# Fitting a nanobody to an acidic site on a DUF7684 protein

A binder that covers charged side chains has to make up for the water it displaces. That was the problem on this DUF7684 domain-containing protein from Burkholderiales, where an acidic helix and an acidic loop lay near a short strand, phenylalanines and arginines. The binder was a 114-residue nanobody, with residues numbered sequentially along each chain.

Target sequence: MSYSGKIVLFSASGYRPERDDVFLRDLLAARIELFCAVGVDAEKWEDALDWICIGEDELGEYVIVTTAHKDESLAEVVAFAEAFETRVPHSVQVVHR

Starting nanobody: QVQLVESGGGLVQVGGSLRLSCVVSGSTFRYADIGWYRQAPGKRREMVADISKRGRTDYAGSVKGRFTISRDNAKKTSYLQMNNVKPEDTGVYYCRLLAGDAYWGQGTQVTVSS

Predicted complex (target, then binder):
Amino acid sequence: MSYSGKIVLFSASGYRPERDDVFLRDLLAARIELFCAVGVDAEKWEDALDWICIGEDELGEYVIVTTAHKDESLAEVVAFAEAFETRVPHSVQVVHR
Amino acid sequence: QVQLVESGGGLVQVGGSLRLSCVVSGSTFRYADIGWYRQAPGKRREMVADISKRGRTDYAGSVKGRFTISRDNAKKTSYLQMNNVKPEDTGVYYCRLLAGDAYWGQGTQVTVSS
Repeated sequence: MSYSGKIVLFSASGYRPERDDVFLRDLLAARIELFCAVGVDAEKWEDALDWICIGEDELGEYVIVTTAHKDESLAEVVAFAEAFETRVPHSVQVVHR
Repeated sequence: QVQLVESGGGLVQVGGSLRLSCVVSGSTFRYADIGWYRQAPGKRREMVADISKRGRTDYAGSVKGRFTISRDNAKKTSYLQMNNVKPEDTGVYYCRLLAGDAYWGQGTQVTVSS
């Protein structure tokens, strides 16, 4: 699956490692620049990807910028992600889980 | 674009103190880890101190207890407080921001005189 360099994850049911870690590792393998979590378990999603970036890295590491938005609507978080400056331009892709 | 500008370098006597600053442009600072590295002539660039976006710090063994890293998200600035400096602390000090790949500043020279 092809991912944009800017991902907004809308979490309806929460973070579940056995279901979701493959997806998060795919984001790291794709070297995305920004991951914004909104909805249920937003902070857990943020922490999970942070952990995955640390565990996959060598010296000279790649670390996705992650944010968690527990009190914002999806539309507000999309606007945040659109305005976020990245190394190259990306459109925002919303992923529902 | 993200730019990092170090300042505060210069000449300092052995046992003295110096504070380095790294100002970061753009909105990325608060969401990224930031660190200080140094390079002496003829040597590899080495980690000195790191501070995560959540404030967790880590230090090279050679500077523990003498150097303190901090960050001020409102000013988009990291500080390296260097106390009780030694001749081996001489070198160019670089600020590093890790957001995807690393961003590096141009460095600031610190020279410790006896």

All structures and outcomes here were computed, with no affinity measurements behind them. The starting nanobody served as the first running best.

## The CDR loops and the acidic surface

The first design, D58N/L98R, scored above the start and became the running best. In CDR3, L98 had rested against target E61 and V63. Arginine kept the V63 contact and hydrogen-bonded to the target's G60 backbone, plausibly suiting an acidic loop better. Binder position 58 had no stable contact either way, and binder Q1 lost its backbone hydrogen bond to target E85. Neither substitution was tested alone.

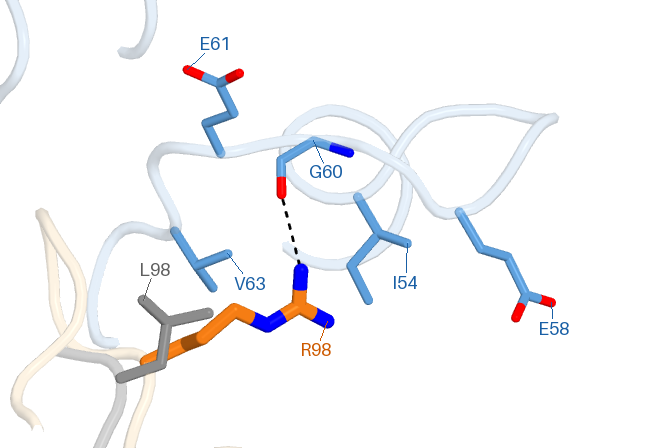
L98R near target E58, G60, E61 and V63, with the old side chain gray, the new one orange and target residues blue. The close-ups each come from a single predicted structure, whose polar contacts are dashed; the text counts only contacts that most of the models share.

K53R/Y103D scored below the running best. In CDR2, K53 had formed salt bridges with target E46 and D50 and hydrogen bonds with T66. The pose shifted, and arginine only grazed target T67, while D103 gave up the tyrosine's contacts with target R87. The lysine's compact charged tip may have fitted where arginine's broad one could not.

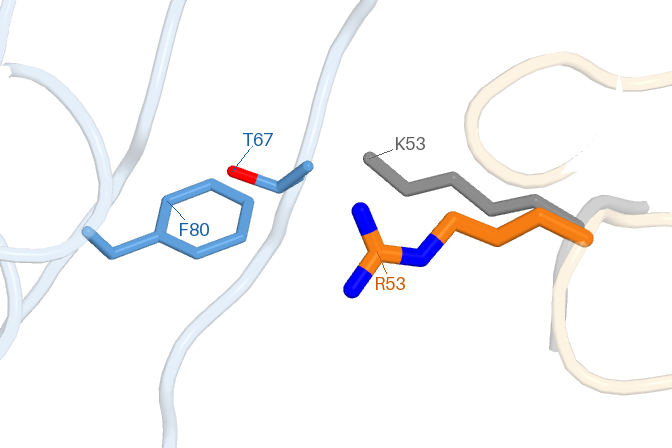
K53R near target T67 and F80, with the old binder laid onto the new pose.

With Y31M/Y103F, the design scored far below the running best, and no reliable pose emerged. Y31 in CDR1 had lain against target T67, F80 and F84, and Y103 had hydrogen-bonded to target R87. The pair removed an aromatic ring from one site and a hydroxyl from the other, so either could have mattered.

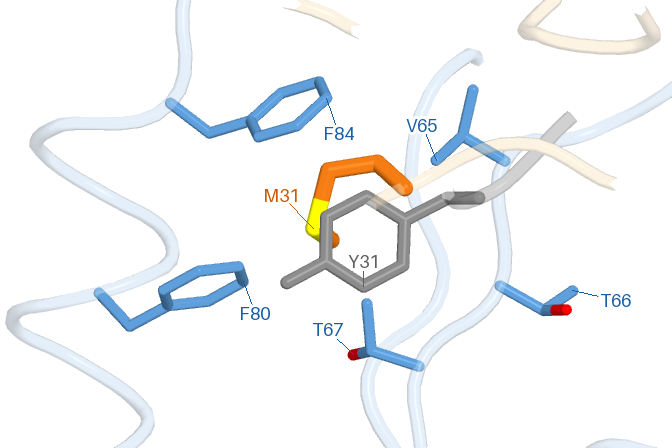
Y31M beside target T67, F80 and F84.

R54E/G100S also scored far below, leaving the binding mode uncertain. Binder R54 had paired with target E46, D47 and D50, where a glutamate would be expected to meet repulsion. However, serine also replaced the CDR3 glycine whose backbone bonded to target V63, so charge reversal was not the only suspect.

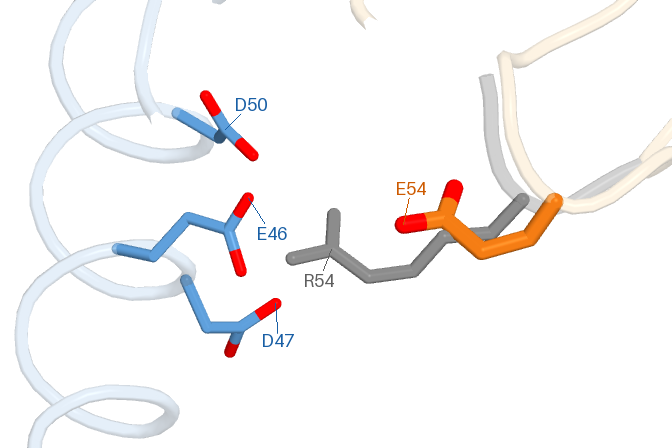
R54E near target E46, D47 and D50, with the variant laid onto the earlier design's pose.

## CDR3 and its neighbours along the target strand

Next came A99V/G100A, which scored far below the running best and had no dependable pose. Both original residues had used their backbones to make hydrogen bonds, A99 to target R87 and G100 to target V63. The added methyl groups may have disturbed that local geometry.

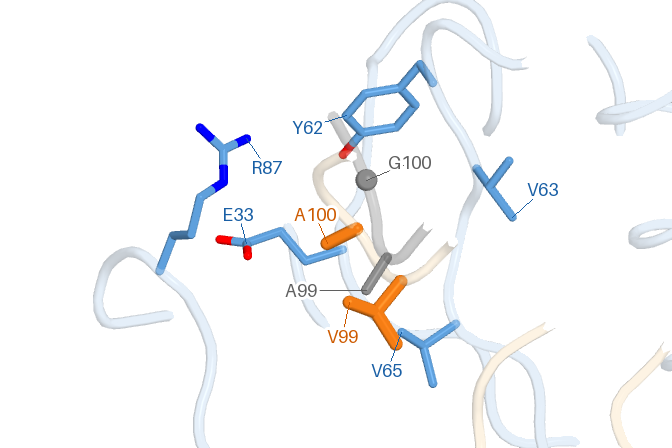
A99V/G100A among target E33, Y62, V63, V65 and R87.

D101E/Y103D scored above the running best and was carried forward. The longer E101 kept the salt bridge to target R31 and the packing on Y62, while the backbone bond to R87 disappeared. D103 made no lasting contact. Binder R98 and A99 also lost hydrogen bonds, but framework Y37 gained contacts with target E58 and L59. These trades did not clearly explain the gain, although Y103D was evidently tolerable in this combination.

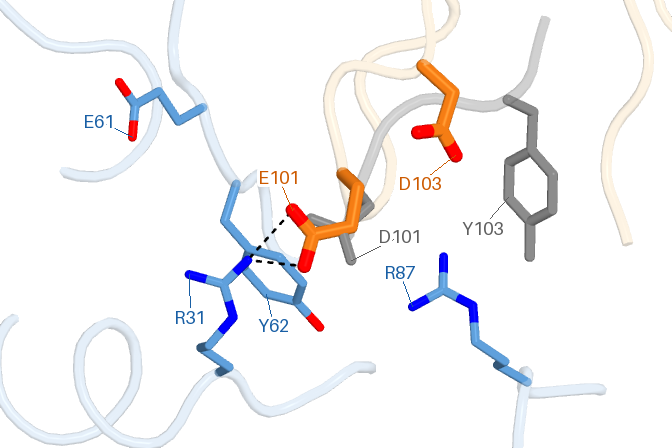
D101E/Y103D near target R31, Y62 and R87.

The G100A/A102K design scored far below this new running best, and its placement was unresolved. Binder G100 and A102 had paired backbone to backbone with target V63 and E61, respectively. Lysine might seem a natural partner for E61, but either substitution could have upset that pairing.

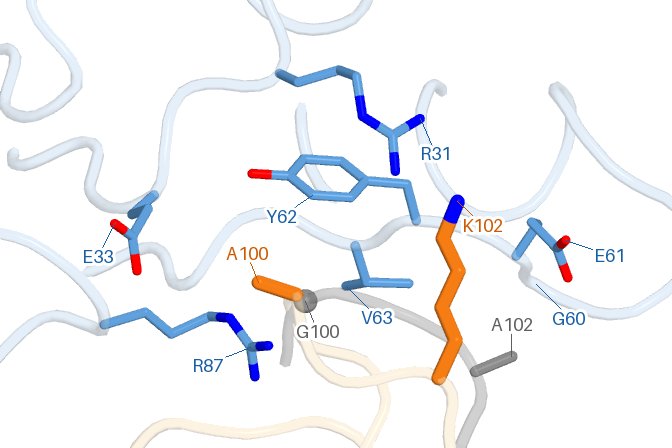
G100A/A102K alongside target E61, Y62 and V63.

Y31E/D50K likewise scored far below, without a trustworthy pose. Binder D50, in CDR2, had sat near the like-charged target E58, so lysine could in principle have helped. Any benefit may have been masked by replacing binder Y31, which lay on target F80 and F84, with a carboxylate that is costly to bury.

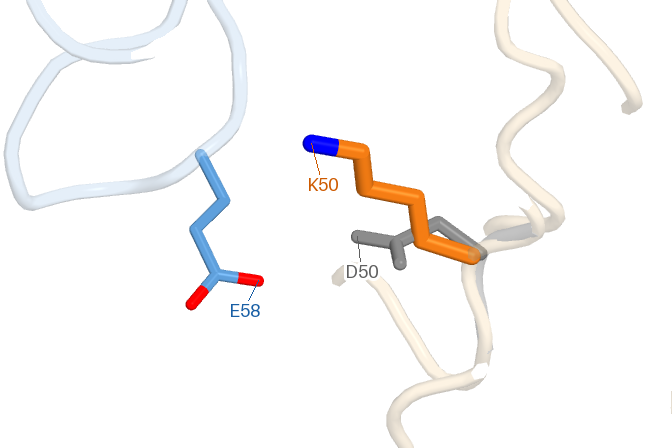
D50K near target E58, with the variant laid onto the earlier design's pose.

On its own, G100N scored far below the running best. Glycine's backbone had bonded to target V63, whereas the asparagine design could not be placed with confidence. This position alone could therefore unsettle the model, perhaps because a small amide cost room or flexibility and offered little packing in return.

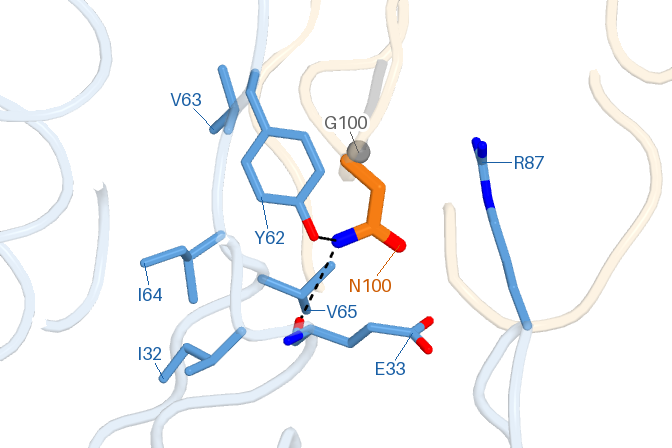
G100N among target E33, Y62, V63 and V65.

## The charged edges of the interface

R96L/R98K scored far below the running best. R96 in CDR3 had donated hydrogen bonds to the backbone of target L59 and G60, which leucine's side chain cannot do. R98 had packed against target I54 and V63, while lysine only brushed V63. Framework Y37 and M47 also lost interactions with target E58, suggesting that the hold on this whole loop had loosened.

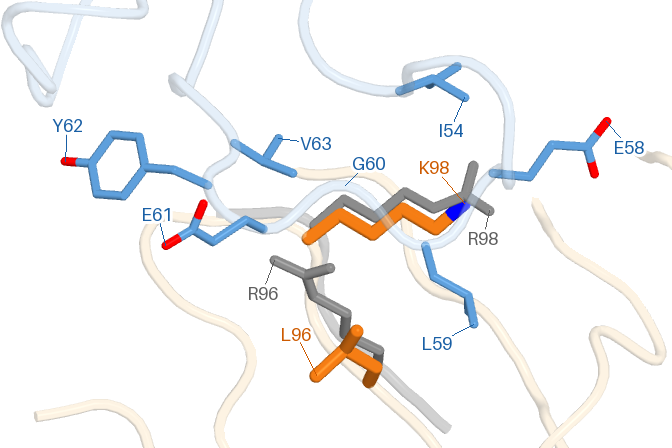
R96L/R98K near target I54, L59, G60 and V63.

Pairing A99L with E101Q gave another design that scored far below. Leucine packed against target V65, which alanine had scarcely reached. Glutamine hydrogen-bonded to target R31 and E61, but lost glutamate's salt bridge to R31 and its packing on Y62. The new contacts may have been poor compensation for the charge pair, though leucine's bulk could also have hurt.

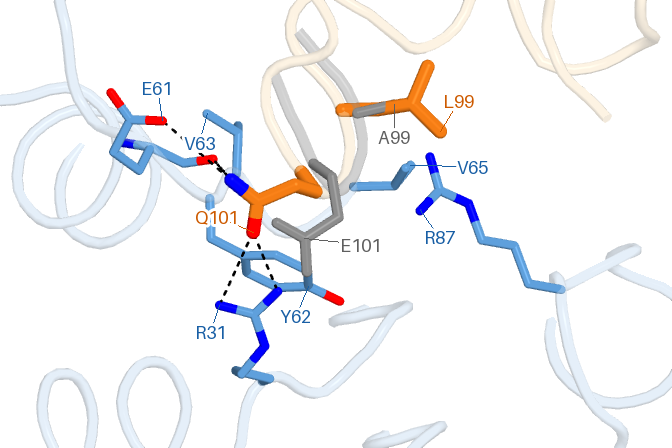
A99L/E101Q near target R31, E61, Y62 and V65.

D50Y/R54K scored far below the running best too. Tyrosine removed the like-charge pairing with target E58 but found no steady partner. Binder R54 had been bridging target E43 and E46, while lysine reached only E46, and binder R98 lost its contact with target I54. Arginine may have been better at spanning neighbouring acids, though the tyrosine's effect was not separated out.

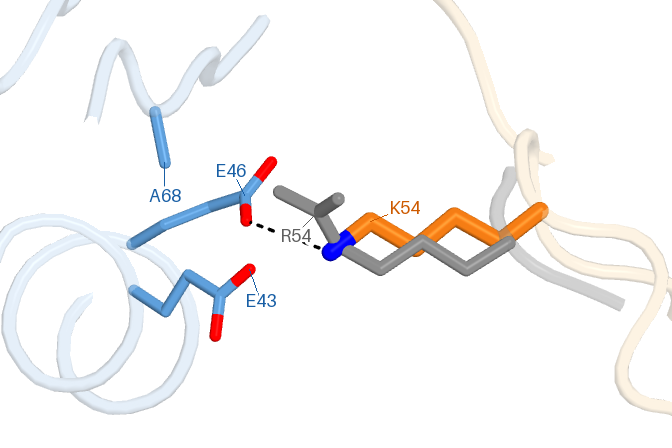
R54K near target E43, E46 and A68.

## Binder positions 100 and 31

The single substitution G100Y scored far above the running best and took its place. Tyrosine preserved the backbone pairing with target V63, packed against target E33, Y62, V65 and R87, and hydrogen-bonded to E33. Binder E101 also gained a salt bridge to target R87. The earlier losses here were thus unlikely to reflect a simple lack of space. A flat ring apparently reached surfaces that smaller side chains could not use.

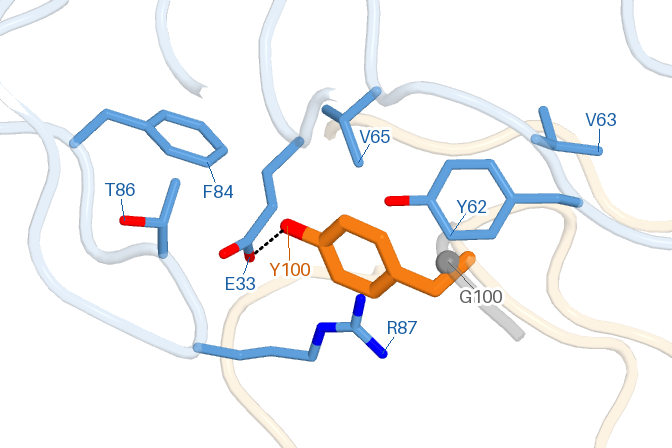
G100Y among target E33, Y62, V63, V65 and R87.

R56K/Y100I scored far below that design and yielded no convincing pose. In CDR2, R56 had formed a salt bridge with target D47, and lysine at least kept the charge. Isoleucine was the more drastic change, removing both the ring that lay against target Y62 and R87 and the hydroxyl that bonded to E33.

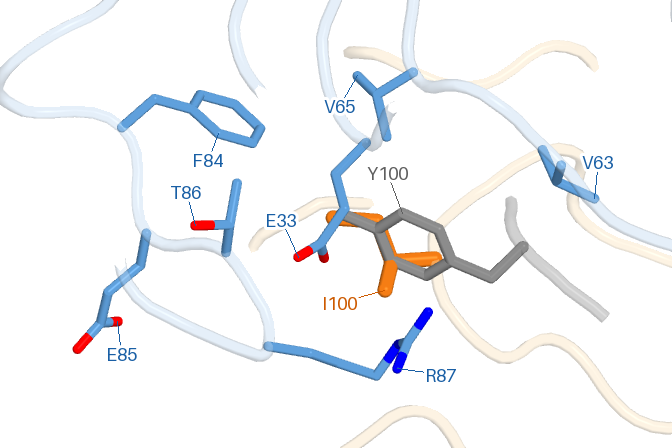
Y100I near target E33, V63, V65 and R87.

Y31W scored about level with the running best, so tyrosine stayed. Tryptophan retained the packing on target F80 and F84 and added T67. Elsewhere, binder R44 gained a salt bridge to target D57, while binder R56 lost its bridge to D47. The larger ring seemed acceptable but brought no clear advantage.

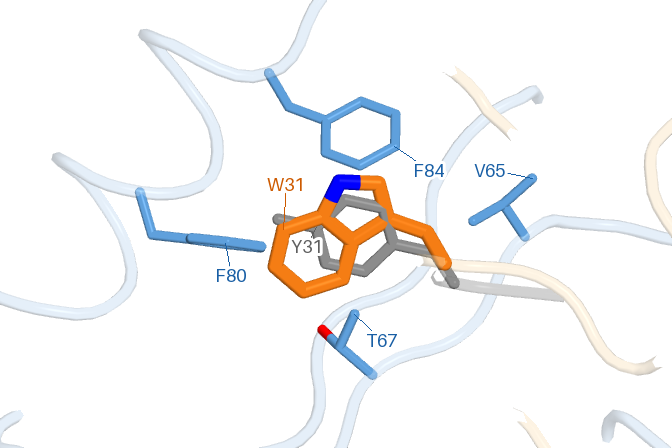
Y31W beside target T67, F80 and F84.

Y31T scored far below the running best, with no credible pose. Threonine is probably too short and polar to cover target F80 and F84 as tyrosine had. This single substitution supported a need for an aromatic ring, consistent with the methionine and glutamate designs.

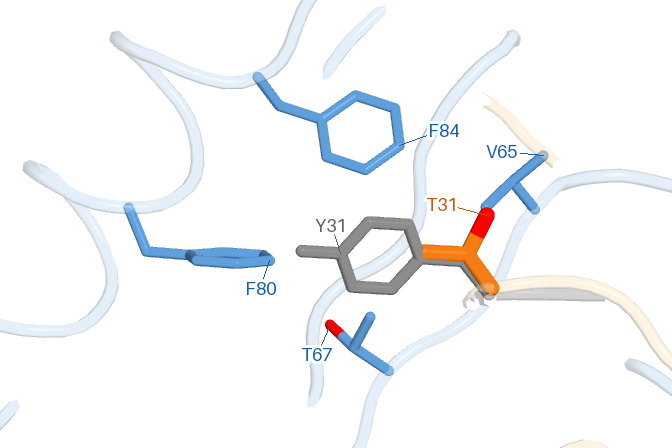
Y31T near target F80 and F84, with the variant laid onto the earlier design's pose.

R56I/Y100W scored roughly even with the running best and was not carried forward. Tryptophan kept the tyrosine's packing partners and backbone pairing, added target T86, and hydrogen-bonded to the backbone of target E33. Isoleucine gave up the salt bridge to target D47. That bridge looked dispensable, unless a gain from tryptophan concealed its loss.

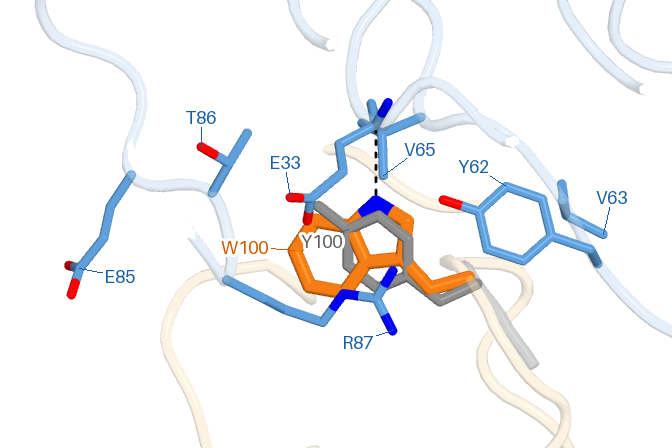
Y100W among target E33, Y62, V65, T86 and R87.

Y100I alone scored far below the running best. With tyrosine's packing surface and hydroxyl for target E33 removed, the pose was again uncertain, so R56K was not needed to explain the earlier drop. Hydrophobicity alone seemed insufficient, and branching next to the backbone may have hindered the pairing with target V63.

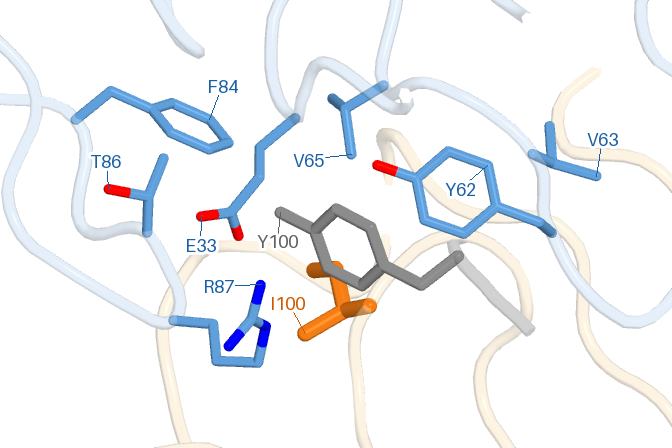
Y100I near target E33, Y62, V63, V65 and R87.

## What the target wanted from a binder

The best design overall carried D58N/L98R/G100Y/D101E/Y103D. It scored far above the start and had a confidently predicted interface.

Final nanobody: QVQLVESGGGLVQVGGSLRLSCVVSGSTFRYADIGWYRQAPGKRREMVADISKRGRTNYAGSVKGRFTISRDNAKKTSYLQMNNVKPEDTGVYYCRLRAYEADWGQGTQVTVSS

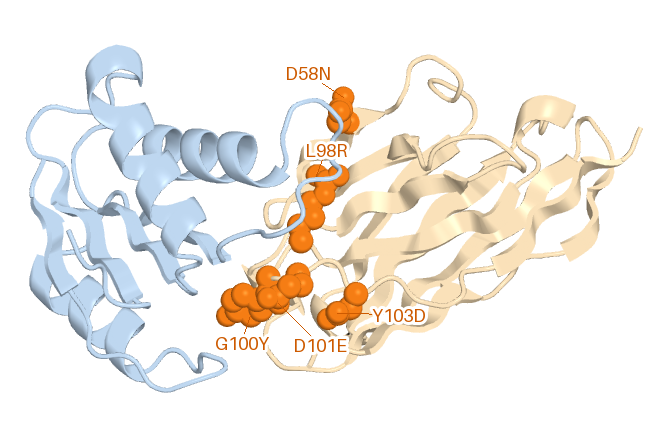
The final complex, with the target pale blue, the binder pale orange and side chains that differ from the start as orange spheres.

The predictions favored aromatic rings at two binder positions, with the clearest evidence coming from single substitutions. Position 100 suited tyrosine, and apparently tryptophan, against target E33, Y62, V65 and R87. Position 31 suited either ring against target F80 and F84. Between the binder's CDR3 and the target, backbone pairing ran from positions 100 and 102 to V63 and E61.

Around those anchors, the predictions favored binder K53 and R54 facing the acidic helix, R96 and R98 at the loop around target E58 and G60, and E101 between target R31 and R87. Framework Y37, M47 and W104 covered target E58 and L59. Support for these charged positions was less direct because their substitutions came in pairs.

The models argued against asparagine or isoleucine at binder position 100 and threonine at 31. More tentatively, they discouraged reversing the charge at 54, neutralizing 101, or assuming that lysine and arginine were interchangeable.